# Nanobody mutations at the surface of a bacterial FlgD/Vpr Ig-like domain

Target, a bacterial FlgD/Vpr Ig-like domain-containing protein: MERTGEYAVRPARHRLYQNSPNPFNEKTTIRFEIPQTGLVSLCIYNVSGQLLRELMHGYRNAGCYRVTWDGRDSLGRSVASGVYFYSLKATGYRETRKMVLLR

Starting nanobody (VHH): QVQLQESGGGLVQAGGSLRLSCAASGSISNFAAIGWYRQAPGKQRELVAAITSDGRTYYANSVKGRFTISRDNAANTVYLQMNSLKPEDTAVYYCNVLLYNSDDDLDLYWGQGTQVTVSS

The predicted pose of the binder on its target:
């Protein structure tokens, strides 16, 4: 969910949160914070390192973000149960966390 | 640090059974999920069975009803009982443990794998 309608407090630092729920069976929410405007990407990878989905890519204002993943790849196909990685890249910042999909 | 050691693989005829074991060095009491993956030549590694800390189990559709995951807390060991084996089950089987760390992230541990070969 992108910010709309009212000013949010500008985060002091980058932060990538653990997805919730985890494990998940349908969809999960990934939250993150960026302290400065810039290029942002949030990508999903499988355990083999293959890119499955780009949930966010583009120029984003400083702020707090929520993005939902429905367990589908870039072609809209459901991915198999297992461990997946989500990776946030922003200016001067990269962090990767793990999540568990169990259908 | 946790190290995982699989055992119990081998050659078996179709319809047979094998029991895989995964012994952990170090505590796994704070696990989020423990499971078994498999990888056949030329294919991606796929989750076969898992157990979560609350005791729920998961099985891939291809093995449901034939495979059973279980855990022995006292022995710090996870098992995969594989019955009614088919040639399609031929793969290297890997034990996998996900542990919560102090940062609320998951530390991912793999064993070295054990070969299971099912002859027709």
């Amino acid at each position: 969910m992108e910010r709309t309608g009212e000013y949010a407090v500008r985060p002091a630092r980058h932060r990538l949160y653990q997805n919730s729920p985890n494990p998940f069976n349908e969809k999960t929410t990934i939250r993150f914070e960026i302290p400065q405007t810039g290029l942002v990407s949030l990508c999903i990878y499988n355990v083999s390192g293959q890119l499955l989905r780009e949930l966010m890519h583009g120029y984003r204002n400083a702020g707090c973000y929520r993005v939902t993943w429905d367990g589908r790849d870039s072609l809209g196909r459901s991915v198999a149960s297992g461990v997946y990685f989500y990776s946030l890249k922003a200016t001067g910042y990269r962090e990767t966390r793990k999540m568990v999909l169990l259908r | 640090q946790v190290q995982l050691q699989e055992s119990g693989g081998g050659l078996v005829q179709a319809g047979g059974s094998l029991r895989l074991s995964c012994a952990a060095s170090g505590s796994i009491s704070n696990f989020a999920a423990i499971g078994w993956y498999r990888q056949a030549p030329g294919k991606q590694r796929e989750l076969v069975a898992a157990i979560t800390s609350d005791g729920r189990t998961y099985y891939a559709n291809s093995v449901k009803g034939r495979f059973t995951i279980s855990r022995d807390n006292a022995a710090n060991t996870v098992y995969l009982q594989m019955n009614s084996l088919k040639p399609e089950d031929t793969a290297v089987y890997y034990c996998n443990v996900l542990l919560y760390n102090s940062d609320d992230d998951l530390d991912l541990y793999w064993g070295q794998g054990t070969q299971v070969t099912v002859s027709s």

The site spans the target's strand residues Gly82, Val83, Phe85, Glu95, Arg97 and Lys98, with nearby loops. Initially, the binder's CDR3 lies against Val83, Phe85 and the charged group, while its framework and CDR2 reach Val47, Gln50, Ser81, Gly82 and Leu102. Numbering is sequential along each chain and follows no antibody scheme.

All structures and effects described here come from a structural model, and are plausible predictions that no measurement has verified. Each variant is compared with the template, the best design up to that point.

## 1. A33L

With A33L, in CDR1, predicted binding is much stronger. The binder's Ala33 makes no steady contact, whereas leucine packs against target Val100. The longer side chain probably buries nonpolar surface that a methyl group cannot reach. The gain comes even though binder Asp105 now lies near the like-charged target Glu95. This variant becomes the template.

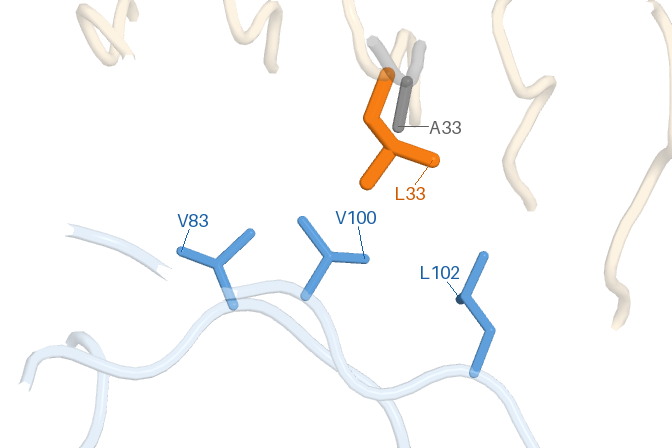
A33L near target Val83, Val100 and Leu102, with the old side chain gray, the new one orange and target residues blue. Each close-up shows one of several predicted models, with close polar atoms joined by dashes; the text goes by what most predictions agree on, which may be fewer bonds.

## 2. D103F/L106V/L108I

The CDR3 variant D103F/L106V/L108I is far inferior by the score. In the template, Asp103 forms a salt bridge and a backbone hydrogen bond with target Arg97. Leu106 packs against target Lys98 and bonds to it through the backbone, while Leu108 rests on target Phe85. The variant has no reliable binding geometry, so its contacts are unknown and no one mutation can be blamed. The template is retained.

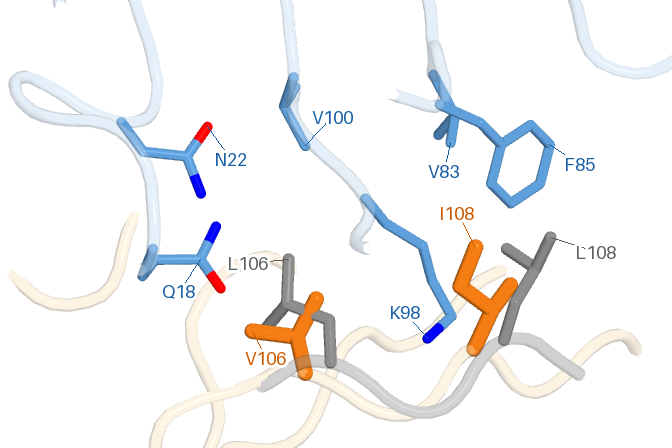
L106V and L108I with target Val83, Phe85, Lys98 and Val100.

## 3. T52V

T52V, in CDR2, is predicted to be neutral. Threonine and the similarly shaped valine both only graze target Pro23 and Leu102, so replacing the hydroxyl with a methyl group probably buries little extra surface. Binder Leu33 shifts its packing from target Val100 to Leu102. The mutation is not adopted here.

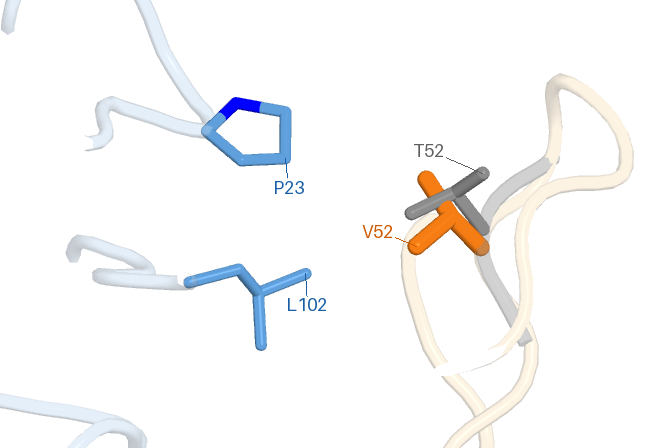
T52V beside target Pro23 and Leu102.

## 4. Y58E

Y58E, also in CDR2, is predicted to be strongly deleterious. Tyrosine packs against target Ser81 and Leu102, while glutamate keeps only the Leu102 contact. Elsewhere, binder Asp105 loses its contacts with target Arg97 and Lys98, although Leu108 gains packing on Lys98. A carboxylate is costly to shield from water and may suit this leucine neighbor poorly. Tyr58 stays.

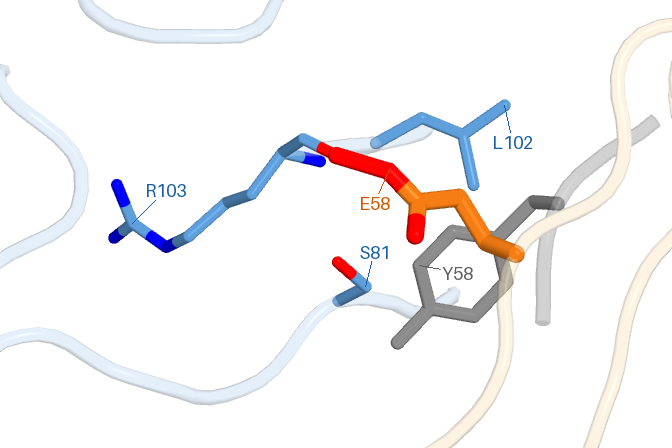
Y58E with target Ser81, Leu102 and Arg103.

## 5. Y58I/D103G/L108F

Y58I/D103G/L108F is predicted to bind far worse and is discarded. The mutations replace binder residues that contact target Ser81 and Leu102, Arg97, and Phe85, respectively. Glycine may loosen CDR3, and phenylalanine may fit poorly in leucine's place, but the modelled complex is too uncertain to test either idea.

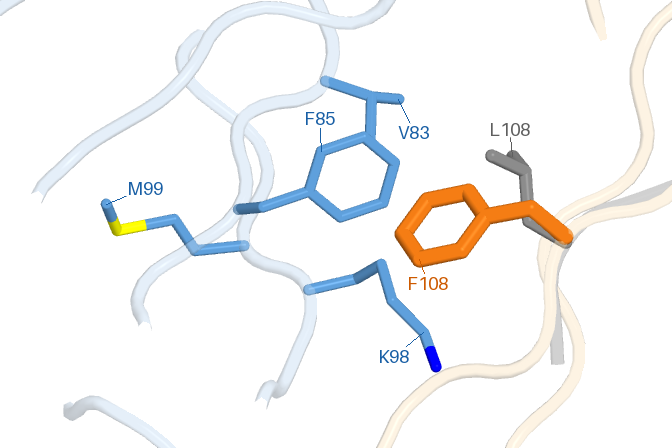
L108F near target Val83, Phe85, Lys98 and Met99, with the variant superimposed on the template's pose.

## 6. L106D

Predicted binding is weaker with L106D. Aspartate keeps the backbone hydrogen bond to target Lys98 but loses leucine's packing against it, and forms no salt bridge in exchange. Binder Leu98 also loses target Val83, and new Lys98 contacts from binder Asp105 and Leu108 do not make up the difference. Lysine has a long hydrocarbon stem, and covering it appears more useful here than offering an opposite charge. Leu106 is kept.

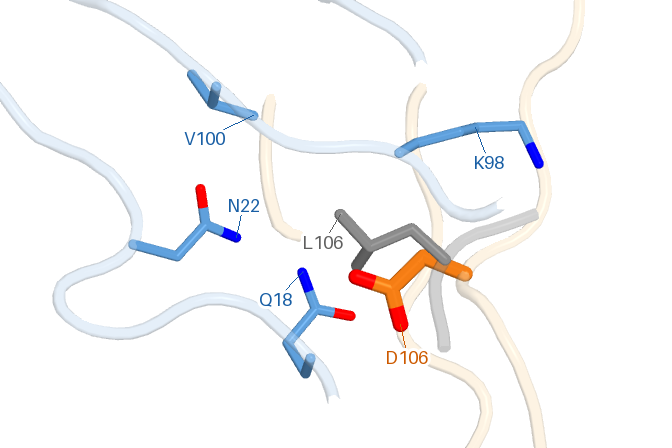
L106D with target Gln18, Asn22, Lys98 and Val100.

## 7. D103V/L106V

D103V/L106V ranks far below the template by the score, and is dropped. The original binder residues engage target Arg97 and Lys98, but the variant cannot be placed with confidence. Valine cannot form a salt bridge and has less reach than leucine. L106V is shared with variant 2, which makes it a suspect, though neither variant isolates it.

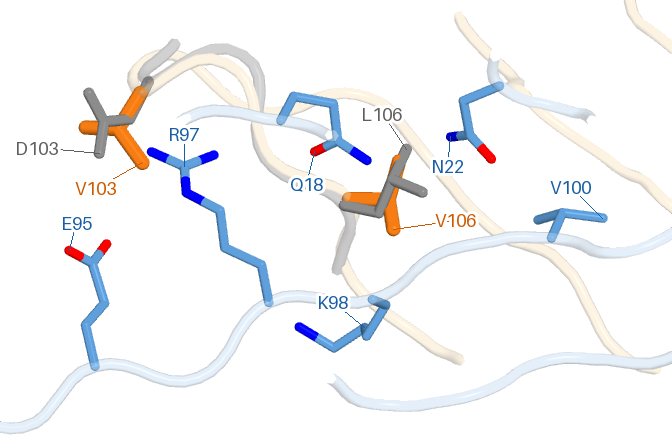
L106V and D103V near target Glu95, Arg97, Lys98 and Val100.

## 8. L98P/D105G/L106H

For L98P/D105G/L106H, predicted binding is much weaker. These CDR3 mutations remove the leucines that pack on target Val83 and Lys98, along with the aspartate that pairs with Lys98. No dependable pose emerges. Proline restricts the backbone and glycine frees it, so the loop's shape may change as well as its chemistry. The template stands.

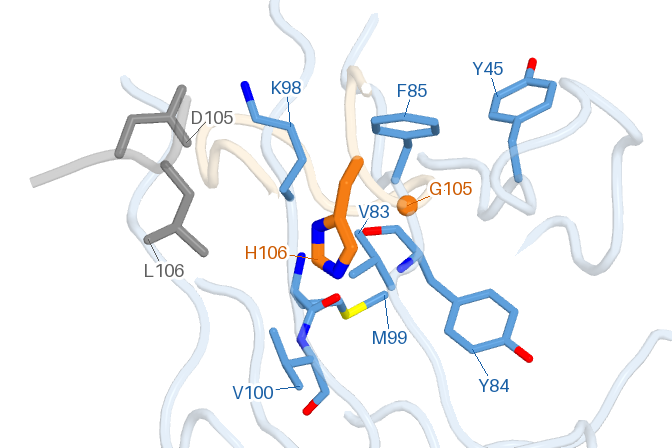
D105G and L106H near target Val83, Phe85, Lys98 and Val100, with the variant overlaid on the template's pose.

## 9. D103W/D104Y/L106Q

D103W/D104Y/L106Q is predicted to be highly deleterious and is not kept. Two binder aspartates become bulky aromatics, one in contact with target Arg97 and the other only brushing Gln18 and Arg97. The leucine on target Lys98 becomes polar. The variant's placement is unresolved, so the cause is open, although the result fits a preference for leucine at binder position 106.

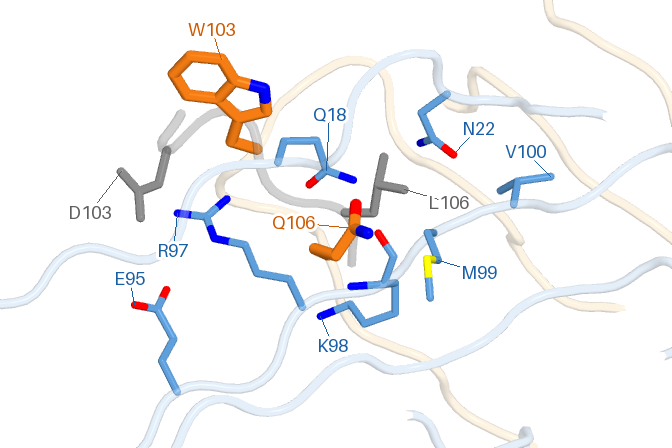
D103W and L106Q near target Glu95, Arg97, Lys98 and Val100, with the variant placed on the template's pose.

## 10. L33A/D54G

L33A/D54G is predicted to bind much worse. Restoring alanine removes the packing against target Val100, while binder position 54, in CDR2, has no steady contact as either aspartate or glycine. New hydrogen bonds from binder Arg56 and Asp105 to the backbone of target Arg103 and Lys98 do not compensate. Given variant 1, losing Leu33 probably explains much of the decline, though D54G may contribute. Neither mutation is retained.

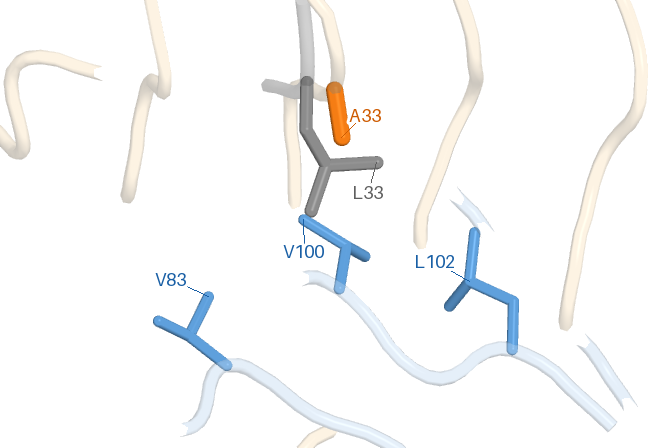
L33A with target Val83, Val100 and Leu102.

## 11. D103Y

D103Y leaves predicted binding about the same. Tyrosine gives up the salt bridge and backbone hydrogen bond to target Arg97, making only marginal contact with it, but also removes a negative charge near target Glu95. These effects may cancel. The result suggests that losing Asp103 does not by itself explain variants 2, 5, 7 and 9. The template is unchanged.

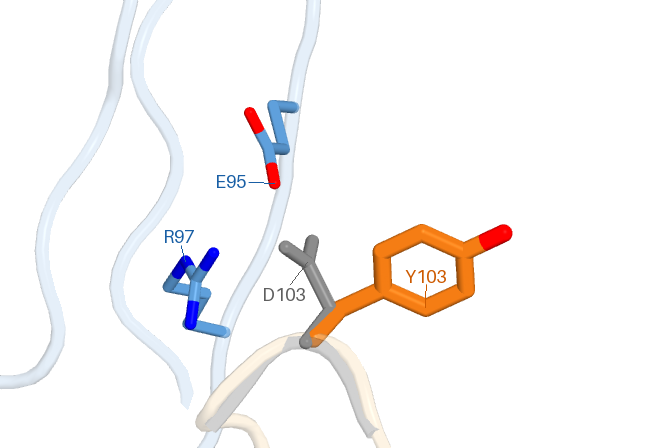
D103Y beside target Glu95 and Arg97.

## 12. L33M/D104G/L108Q

L33M/D104G/L108Q is greatly inferior by the score and is set aside. The binder leucines that pack on target Val100 and Phe85 become flexible methionine and polar glutamine, while the peripheral Asp104 becomes glycine. Disturbing two nonpolar contacts at once is a plausible cause, but the model offers no trustworthy arrangement in which to check it.

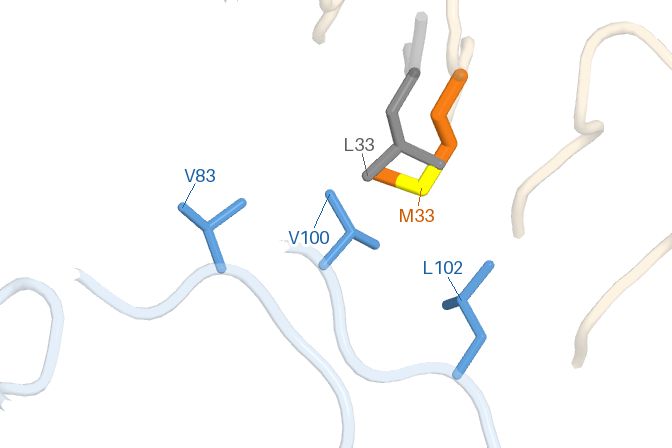
L33M near target Val83, Val100 and Leu102.

## 13. A32L/D105R

A32L/D105R is predicted to be beneficial. In CDR1, Ala32 has no steady contact, whereas leucine packs against target Pro23 and Val100, extending the nonpolar patch beside binder Leu33.

In CDR3, Asp105 pairs with target Lys98 but lies near the like-charged Glu95. Arginine instead forms a salt bridge with Glu95 and still packs on target Arg97, now with some charge repulsion. Binder Leu98 moves from target Val83 to Lys98, which binder Leu108 also contacts. Either mutation could supply the gain, and both enter the template.

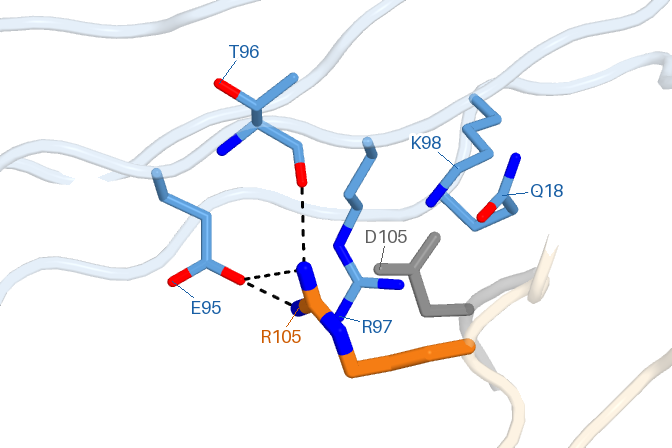
D105R with target Glu95, Thr96, Arg97 and Lys98.

## 14. T52V/Y58T/N96L

T52V/Y58T/N96L is predicted to bind better and becomes the template. Binder Val52 now packs against target Leu102, which threonine only skimmed. Thr58 keeps tyrosine's Leu102 contact but gives up Ser81, suggesting that charge mattered more in Y58E than losing Ser81. Binder position 96, in CDR3, has little contact with target Val83 as either asparagine or leucine.

Elsewhere, binder Tyr37 gains packing on target Val47, and binder Leu98 takes over Val83 from Leu108. Closer nonpolar packing may explain the improvement. T52V alone was neutral on the earlier template, and the credit cannot be assigned to any single mutation.

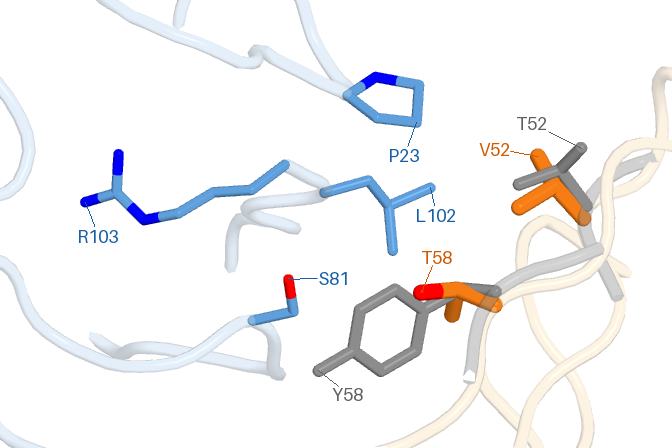
Y58T and T52V with target Pro23, Ser81, Leu102 and Arg103.

## 15. L108Y

With L108Y, predicted binding is far weaker. Tyrosine packs against target Phe85 and Lys98 just as leucine does, so the contacts do not explain the loss. A larger, rigid ring with a hydroxyl group may simply fit less well. Leu108 remains.

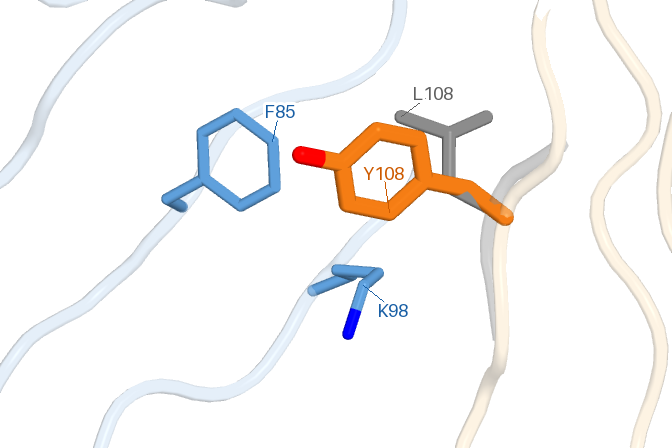
L108Y against target Phe85 and Lys98.

## 16. T58M/L96I

T58M/L96I is about level with the template by the score. Methionine keeps the contact with target Leu102 and reaches Ser81 again, while isoleucine, like leucine, is at the fringe of target Val83. Binder Arg105 adds a hydrogen bond to the backbone of target Thr96. The extra contacts bring no clear benefit, consistent with some freedom among uncharged residues at position 58. The variant is not carried forward.

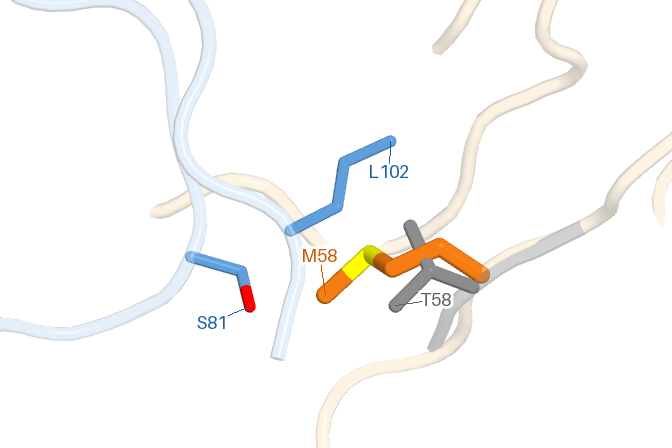
T58M with target Ser81 and Leu102.

## 17. D103E

D103E is predicted to have essentially no effect. In the current template, binder Asp103 makes only slight contact with target Arg97, and glutamate has no steady contact at all. The position now appears peripheral, so lengthening the acid changes little. Aspartate is retained.

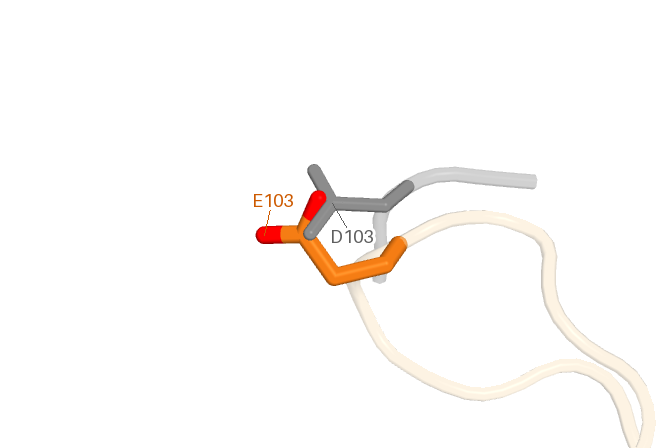
D103E, with no target residue close enough to be drawn.

## 18. L32Y/T58Y/R105D

L32Y/T58Y/R105D is predicted to bind about as well as the template. Tyr32 keeps leucine's packing on target Pro23 and Val100, and adds packing and hydrogen bonds to target Asn22, including its backbone. Tyr58 regains target Ser81. Asp105 trades the Glu95 salt bridge for one with target Lys98 and again sits near Glu95's like charge. Binder Val52 loses target Leu102, and Leu108 loses Lys98.

Gains and losses may balance, or each change may matter little. Either way, Arg105 is not indispensable in this combination. The template stays as it is.

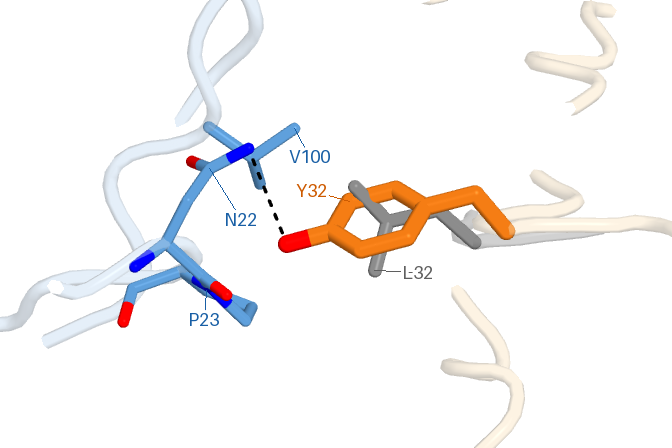
L32Y with target Asn22, Pro23 and Val100.

## Final design and the target's preferences

The best design is variant 14, which carries A32L/A33L/T52V/Y58T/N96L/D105R. Its modelled interface is confident, and its predicted binding is far stronger than that of the starting nanobody.

Final sequence: QVQLQESGGGLVQAGGSLRLSCAASGSISNFLLIGWYRQAPGKQRELVAAIVSDGRTTYANSVKGRFTISRDNAANTVYLQMNSLKPEDTAVYYCLVLLYNSDDRLDLYWGQGTQVTVSS

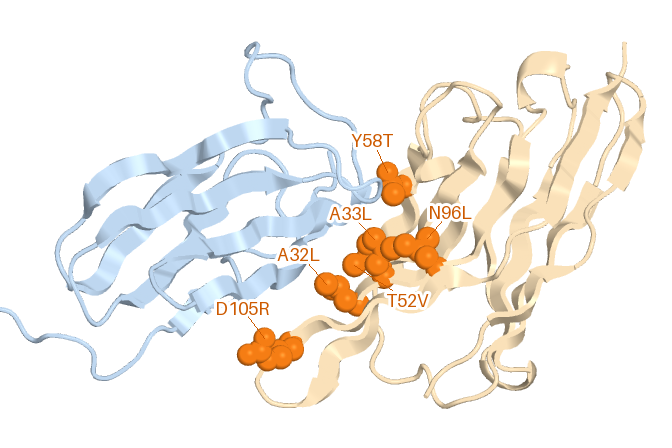
The final complex, with the target pale blue, the binder pale orange and side chains that differ from the start as orange spheres.

The predictions favor nonpolar coverage of target Pro23, Val100 and Leu102. Leucine at binder position 33 has the clearest support. Position 32 accepts leucine or tyrosine in the combinations tried, while Val52 and an uncharged residue at 58 cover target Leu102. The unmutated framework residues Tyr37, Leu47 and Trp110 complete the interface against target Val47 and Ser81 to Val83.

In CDR3, the predictions favor keeping leucines at 98, 106 and 108 against target Val83, Phe85 and Lys98, with single mutations supporting this at 106 and 108. Charge is more negotiable: binder position 105 can pair with target Glu95 as arginine or with Lys98 as aspartate, and position 103 tolerates tyrosine or glutamate.

The predictions disfavor alanine at binder position 33, acids at 58 or 106, and tyrosine at 108. They also argue against combined mutations that replace Leu106 or Leu108, since every such variant loses a reliable pose.